# Shaping a minibinder against a 3-hydroxylacyl-ACP dehydratase

A tryptophan marks this site on the 3-hydroxylacyl-ACP dehydratase from Desulfobacterales. It sits near the beginning of a β-strand whose backbone is available for pairing, with a largely hydrophobic helical patch nearby.

Target sequence: MNIEDLLPHRGRMRLIDTILEVDQAHAVTEATVAAQWPLTTAQGASPLVLIELAAQTAGVCFGWQELQKPVDLRDAARGWLVGVKKALFHIDRISFPSCIVTRTQTFLQVEQYKEIVATASLGERTIAEIHLQVLQADQSAFHDPAD

Starting minibinder, 70 residues: EDFLFDDFDKYHLLILEALSSVVDPNVEFSLRIYRKGDKLVIKIKYKDGDGKIRKFRFYITGDDIEYEED

Here is the predicted structure of the unmutated complex.
């Protein structure tokens, strides 16, 4: 299974190297931090990039779900990041090279709205804990939350 | 004009750039992202080292970025 079949990200925004596990509500990926990643300097990557890595890992799960459907029933709707309820980092900077394992679990789903909890790790060390809010729809579903 | 829906990678990069410009390494934060008219709005909230709640809003239209602190 090719990662490019599951995710729309290309070039320097393609962060994930390997899918280790995936099912209806769960994904585990592996990615090695590289100089072309966003938010990098010669000193390494900002841990803020782990928000994107977590979002892409959740996206693996969404893409896998679409591939379980017959080709003529597949939907091109994207999973749009619409919020982060909480992000906590236990590392100031991610040095080169670092192999990050990211785990996502769907926590809540109501219609097209999903909440996903994610962790990122370097070996046994948890370096991020993230709670994502995702809207899986076309762009017409994007609304002002103060309405 | 409606860059939010024309380039998925650009949307993600804008979020990361907004975060990196205001969120410092004491990095517990929350954010919300939504459309208001022709603008993408990114709201970021965190508690700084003194315990003060910091809130920022970014207003993005095409290549134009404005922001304010509450």

All structures here were predicted, and every binding outcome was computed from them rather than measured.

In the starting model, the binder's first strand paired with target V82, V84 and A87. Its first helix lay against target H9, M13, P38, L39, E52 and W80. Each round was compared with the parent, the best design up to that point.

## Round 1: F5→N/L31→W

F5→N/L31→W greatly reduced predicted binding. In the parent, loop residue F5 rested against target W80, Q139 and F142, while strand residue L31 met target G83 and V84. The variant could not be placed reliably on the target. Lost aromatic packing or crowding by the new tryptophan could be responsible.

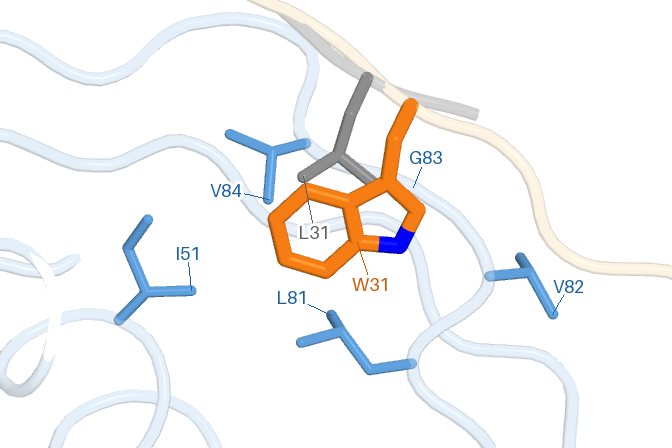
L31→W near target I51, L81 and V84, with the old side chain gray, the new one orange and target residues blue. In every panel, a dashed line is a polar contact in that particular model; only those that persist from model to model count as bonds in the text.

## Round 2: F29→L

F29→L improved predicted binding and was carried forward. Leucine kept this strand position's backbone hydrogen bond to target A87 and its packing against target I51 and F89. It gave up target L48, which binder V23 now reached, and binder E28 gained target L88. A smaller hydrophobic side chain may have let its neighbours settle closer.

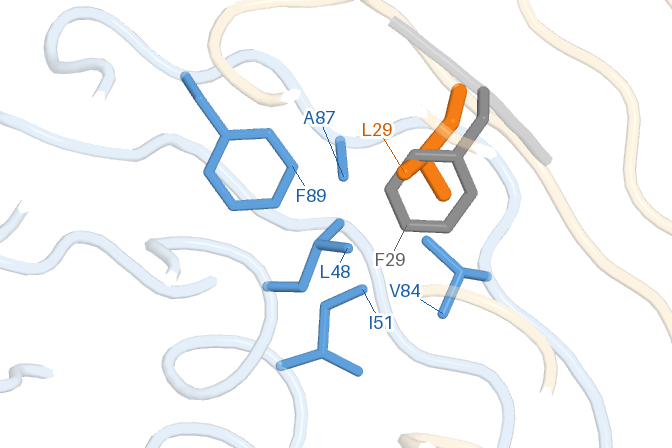
F29→L among target L48, I51, A87 and F89.

## Round 3: D9→E/L13→M

D9→E/L13→M was predicted to be neutral, so the parent stayed. In the binder's helix, glutamate lost the hydrogen bond to target H9 but kept the one to the target R10 backbone. Methionine covered target M13 and P38 as leucine had, consistent with a conservative exchange.

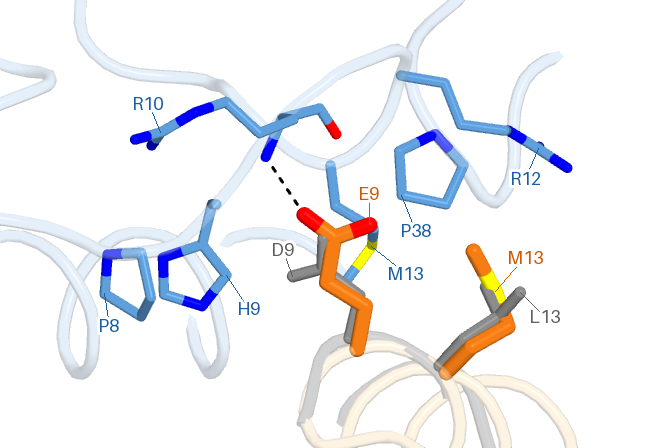
D9→E/L13→M beside target H9, R10, M13 and P38.

## Round 4: D7→E/I33→K

D7→E/I33→K ranked far lower. Loop position 7 had no stable target contact in either form. Strand residue K33 kept isoleucine's contacts with target L81 and V82 and added a hydrogen bond to the L81 backbone. However, the binder shifted, and its F8 left target P8, H9 and R78. A charge beside hydrophobic residues is the likelier cause.

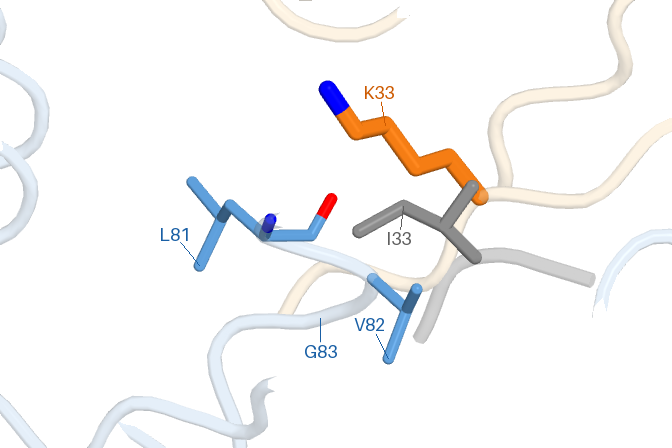
I33→K against target L81, V82 and G83.

## Round 5: Y11→D/R32→Y

The Y11→D/R32→Y variant was expected to be a weaker binder. Helix residue Y11 had packed against target W80 and F142 and hydrogen-bonded to the target L81 backbone, and the short, charged aspartate did none of this. Strand position 32 only grazed the target before and after, which suggests that losing Y11 mattered more.

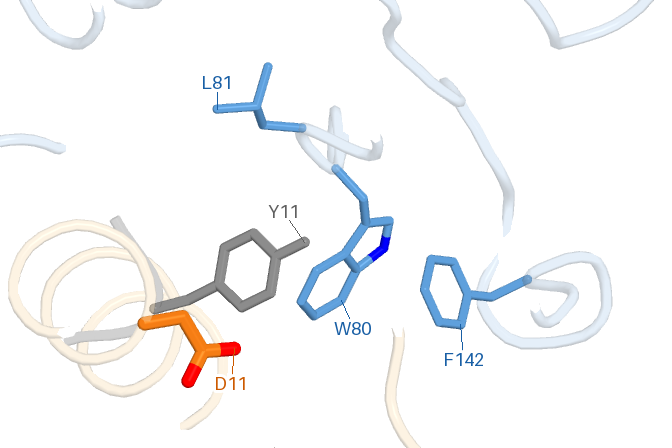
Y11→D near target W80, L81 and F142.

## Round 6: D9→Y/R32→V

D9→Y/R32→V was predicted to be deleterious. Tyrosine still touched target M13 but lacked aspartate's hydrogen bonds to target H9 and R10, while binder position 32 remained marginal. The lost bonds need not be the cause, since the ring's bulk or the removal of arginine could also have counted.

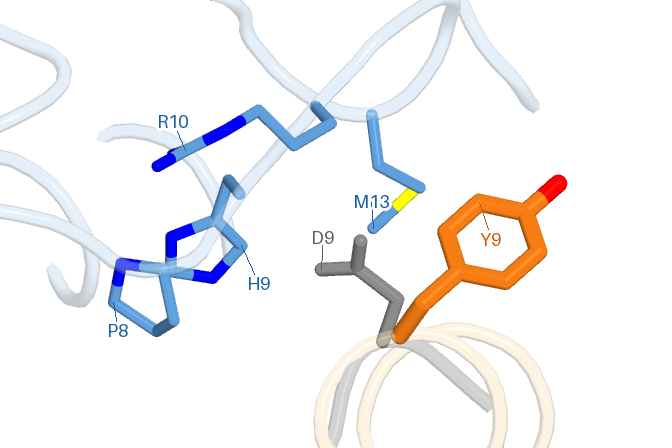
D9→Y beside target H9, R10 and M13.

## Round 7: S30→W/L31→R

With S30→W/L31→R, predicted binding was sharply reduced. Binder S30 had skimmed target V84, K85 and K86, and binder L31 had paired with V84. No dependable binding arrangement emerged for the variant. Arginine would plausibly bury a charge among hydrophobic residues, although the bulky tryptophan may share the blame.

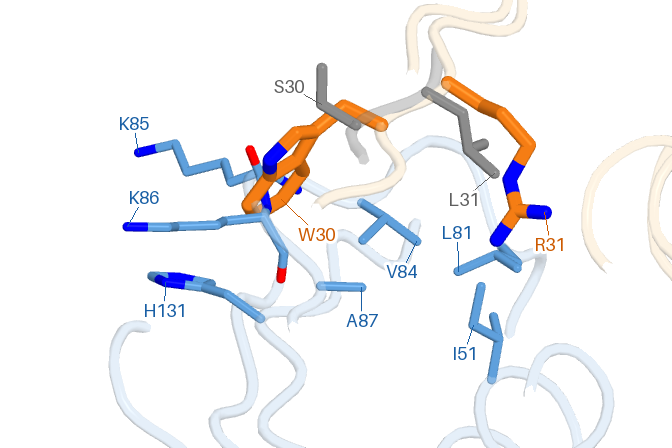
S30→W/L31→R laid onto the parent's pose, near target I51, L81, V84 and K85.

## Round 8: F8→P/N26→V

F8→P/N26→V ranked higher and became the parent. At the start of the binder's helix, proline kept only target P8, giving up phenylalanine's contacts with target H9, R78, G79 and W80. In the loop before the strand, asparagine had touched target D92, whereas valine reached target L48 and F89. Valine suits that nonpolar patch and proline often suits a helix's first turn, so either could have helped.

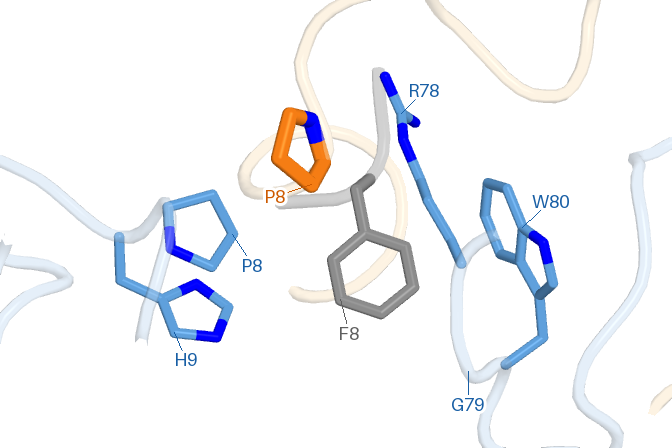
F8→P near target P8, H9, R78 and W80.

## Round 9: L4→W/D9→E

L4→W/D9→E left predicted binding essentially unchanged and was not kept. Tryptophan lost loop residue L4's contact with target Q139. Glutamate touched only target M13, without the hydrogen bonds to target H9 and R10, suggesting that those bonds were dispensable.

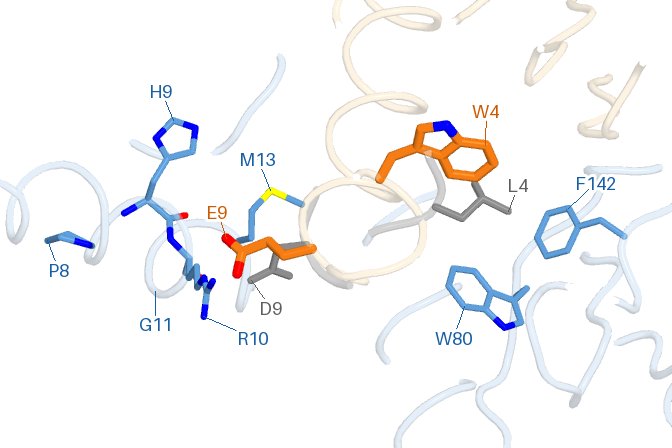
L4→W/D9→E with target H9, R10, M13, W80 and F142.

## Round 10: H12→S/L31→M

H12→S/L31→M was predicted to be beneficial, and both substitutions were carried forward. In the helix, serine kept histidine's hydrogen bond to target E52 but left target H9. In the strand, methionine held target V84 but left G83. Binder L19 and V23 gained target L48, and binder S20 gained target L39, while some other contacts lapsed. A smaller polar residue and a more flexible hydrophobic one may have eased the fit, but their effects were not separated.

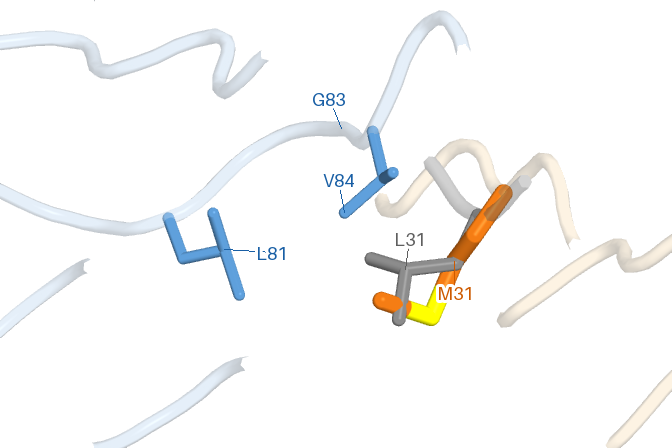
L31→M against target L81, G83 and V84.

## Round 11: F5→L/V27→K

F5→L/V27→K was inferior by the score. Leucine retained the loop's contacts with target W80 and F142 and added target Q139, while lysine preserved the strand's backbone bond to target F89. These contacts do not explain the decline.

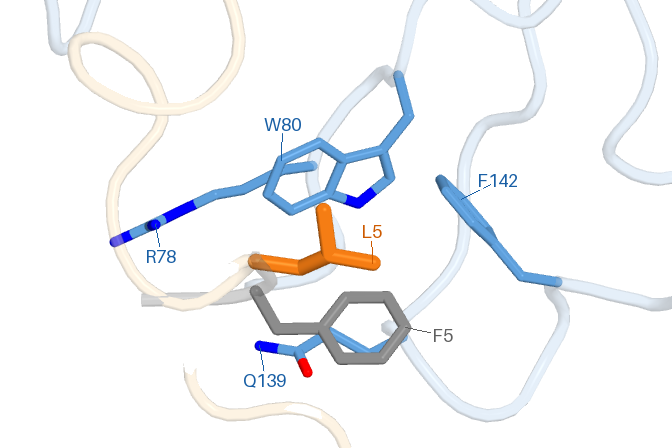
F5→L near target W80, Q139 and F142.

## Round 12: D9→Q/L13→Q

D9→Q/L13→Q ranked level with the parent, which was retained. Binder Q9 lost target H9 but still bonded to the target R10 backbone, and binder Q13 lay against target M13 as leucine had. Neutral polar side chains appeared acceptable at both helix positions.

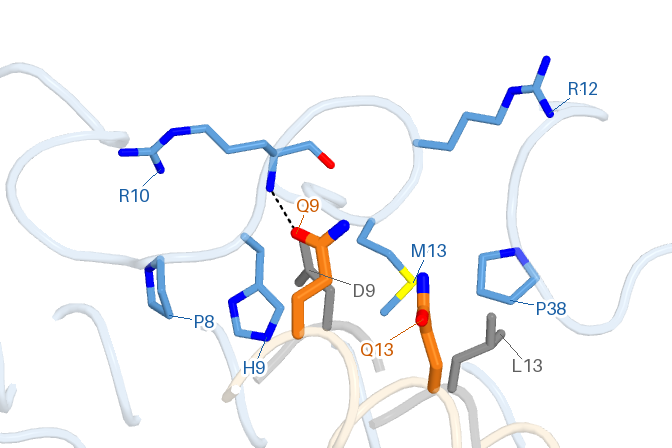
D9→Q/L13→Q beside target H9, R10, M13 and P38.

## Round 13: L29→Q/I33→L

L29→Q/I33→L reduced predicted binding. Both strand positions kept their backbone bonds, to target A87 and V82 respectively. However, glutamine brought a polar amide against target L48, and leucine lost isoleucine's contact with target L81. Either change could have impaired hydrophobic packing.

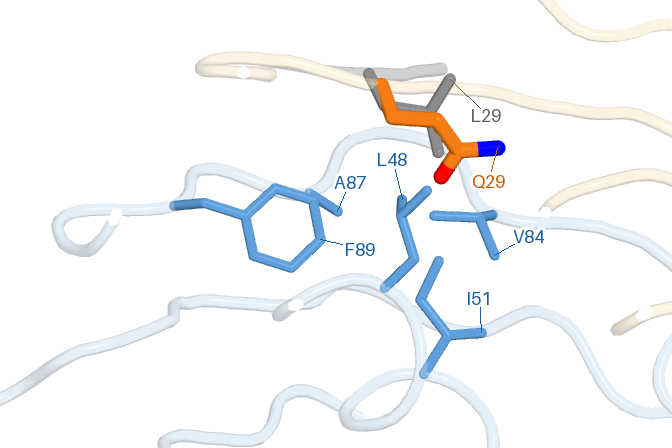
L29→Q among target L48, I51, A87 and F89.

## Round 14: D7→W/E28→F

The D7→W/E28→F variant was expected to be a much weaker binder. Loop residue D7 had brushed target R78, and tryptophan found no lasting partner. Binder E28 had rested on target K86 and L88, but phenylalanine instead met target L48, I51 and V84 and bonded to the backbone of target A87, the partner of binder L29 in the parent. This suggests that the ring's preference for the hydrophobic patch pulled the strand out of register.

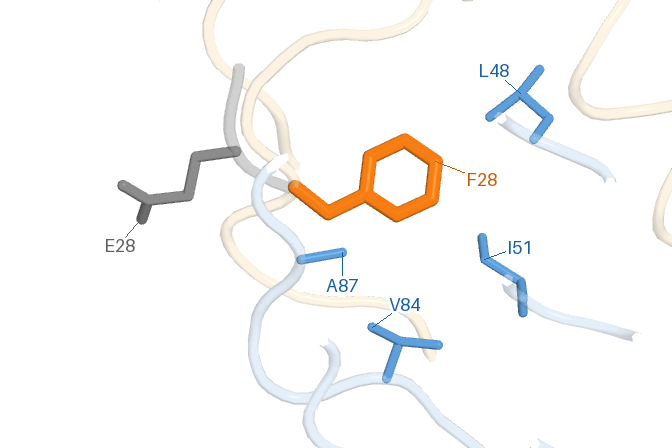
E28→F near target L48, I51, V84 and A87, with the parent laid onto the new pose.

## Round 15: L29→I/M31→F

L29→I/M31→F ranked lower. Isoleucine preserved the backbone bond to target A87. Phenylalanine reached beyond target V84 to I51, L81 and G83, but binder I33 lost target L81, and binder L16 and L19 lost target P38 and L48. The ring may have made room at its neighbours' expense, though isoleucine's branching could also have contributed.

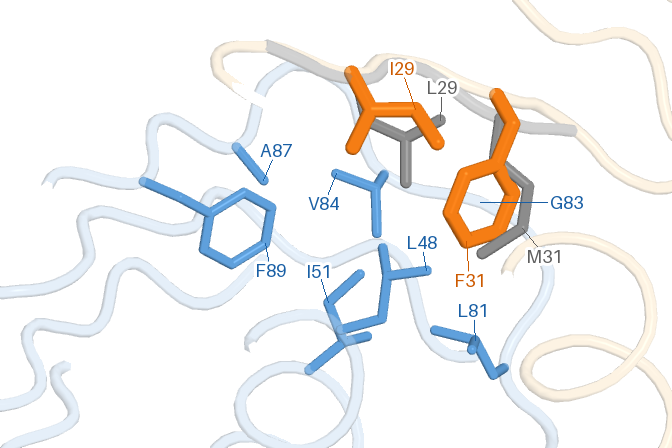
L29→I/M31→F among target L48, I51, L81, V84 and A87.

## Round 16: D9→Q

D9→Q alone was predicted to be neutral and was not adopted. Glutamine kept target R10 and M13 but lost target H9, which formed a hydrogen bond with binder S12 instead. A negative charge at binder position 9 thus seemed unnecessary.

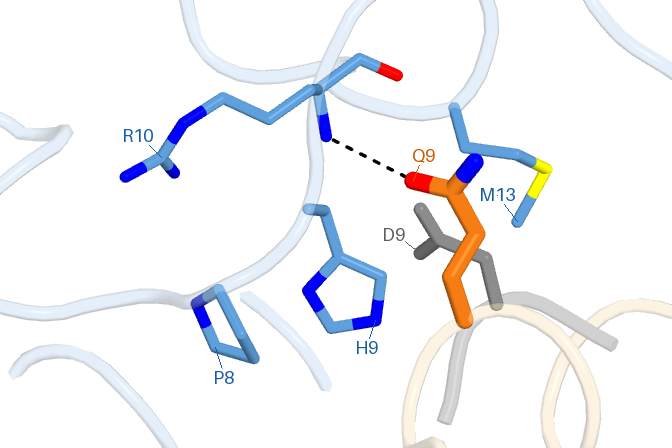
D9→Q beside target P8, H9, R10 and M13.

## Round 17: E17→K/L29→N

Predicted binding was reduced by E17→K/L29→N. Helix position 17 lost only a glancing contact with target L39. Asparagine maintained the strand's bond to target A87 but set a polar group against target L48. That mismatch is a plausible cause, although the charge reversal cannot be excluded.

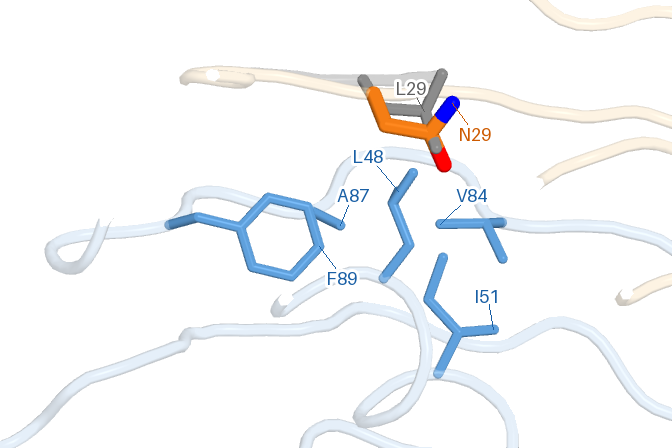
L29→N among target L48, I51, A87 and F89.

## Round 18: L4→I

After L4→I, predicted binding was about unchanged, and the parent stayed. Leucine had lightly touched target W80, whereas isoleucine made no persistent contact. Binder F5 also slipped off that tryptophan, suggesting some tolerance in this loop.

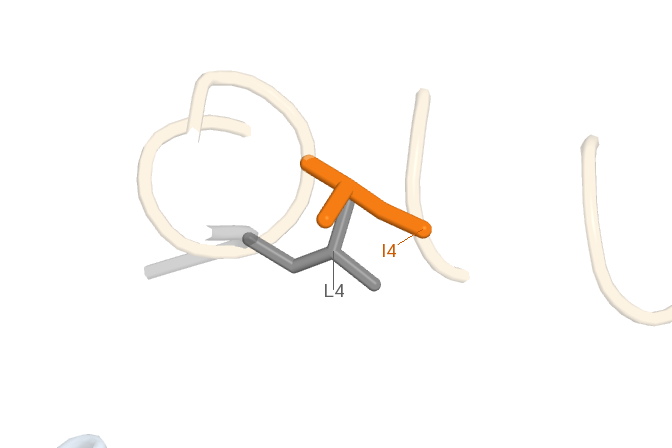
L4→I, with no target residue close enough to be drawn.

## Round 19: L4→P/L29→Q

L4→P/L29→Q was predicted to be deleterious. Proline lost the loop's faint contact with target W80. Glutamine again kept the bond to target A87 and lay against target L48, while binder S20 and V23 lost target L39 and L48. Polarity at binder position 29 is the recurring suspect, though it was never tested alone.

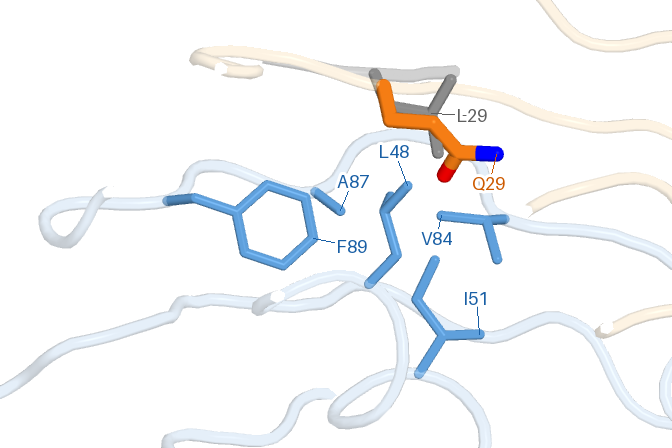
L29→Q near target L48, I51, V84 and F89.

## The final design

The best design was the one from round 10. It carried F8→P/H12→S/N26→V/F29→L/L31→M, ranked far higher than the start and had a confidently predicted interface.

Final sequence: EDFLFDDPDKYSLLILEALSSVVDPVVELSMRIYRKGDKLVIKIKYKDGDGKIRKFRFYITGDDIEYEED

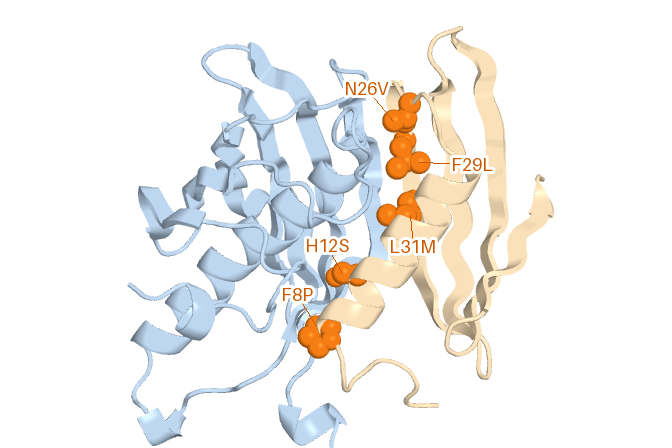
The final complex, with the target pale blue, the binder pale orange and side chains that differ from the start as orange spheres.

## What this target wants from a binder

The predictions favor a strand in which binder positions 27, 29, 31 and 33 pair with the backbone of target F89, A87, V84 and V82. Moderately sized hydrophobic side chains suited this face: valine, leucine, methionine and isoleucine, respectively. Leucine at 29 was the only improvement traced to a single substitution. Between these positions, glutamate at 28 lay over target K86 and L88.

Beside the strand, the favored design covered target P38, L39, L48 and F89 with binder L16, L19, V23 and V26, and set the aromatic F5 and Y11 against target W80. Its helix began with proline at 8 and offered target E52 a small hydrogen-bonding partner at 12. Binder positions 4, 9 and 13 accepted several alternatives.

The predictions argue against aromatic residues at binder positions 28 and 31, polar residues at 29, positive charges at 31 and 33, and removal of the rings at 5 and 11. Each of these cautions is inferred from paired substitutions.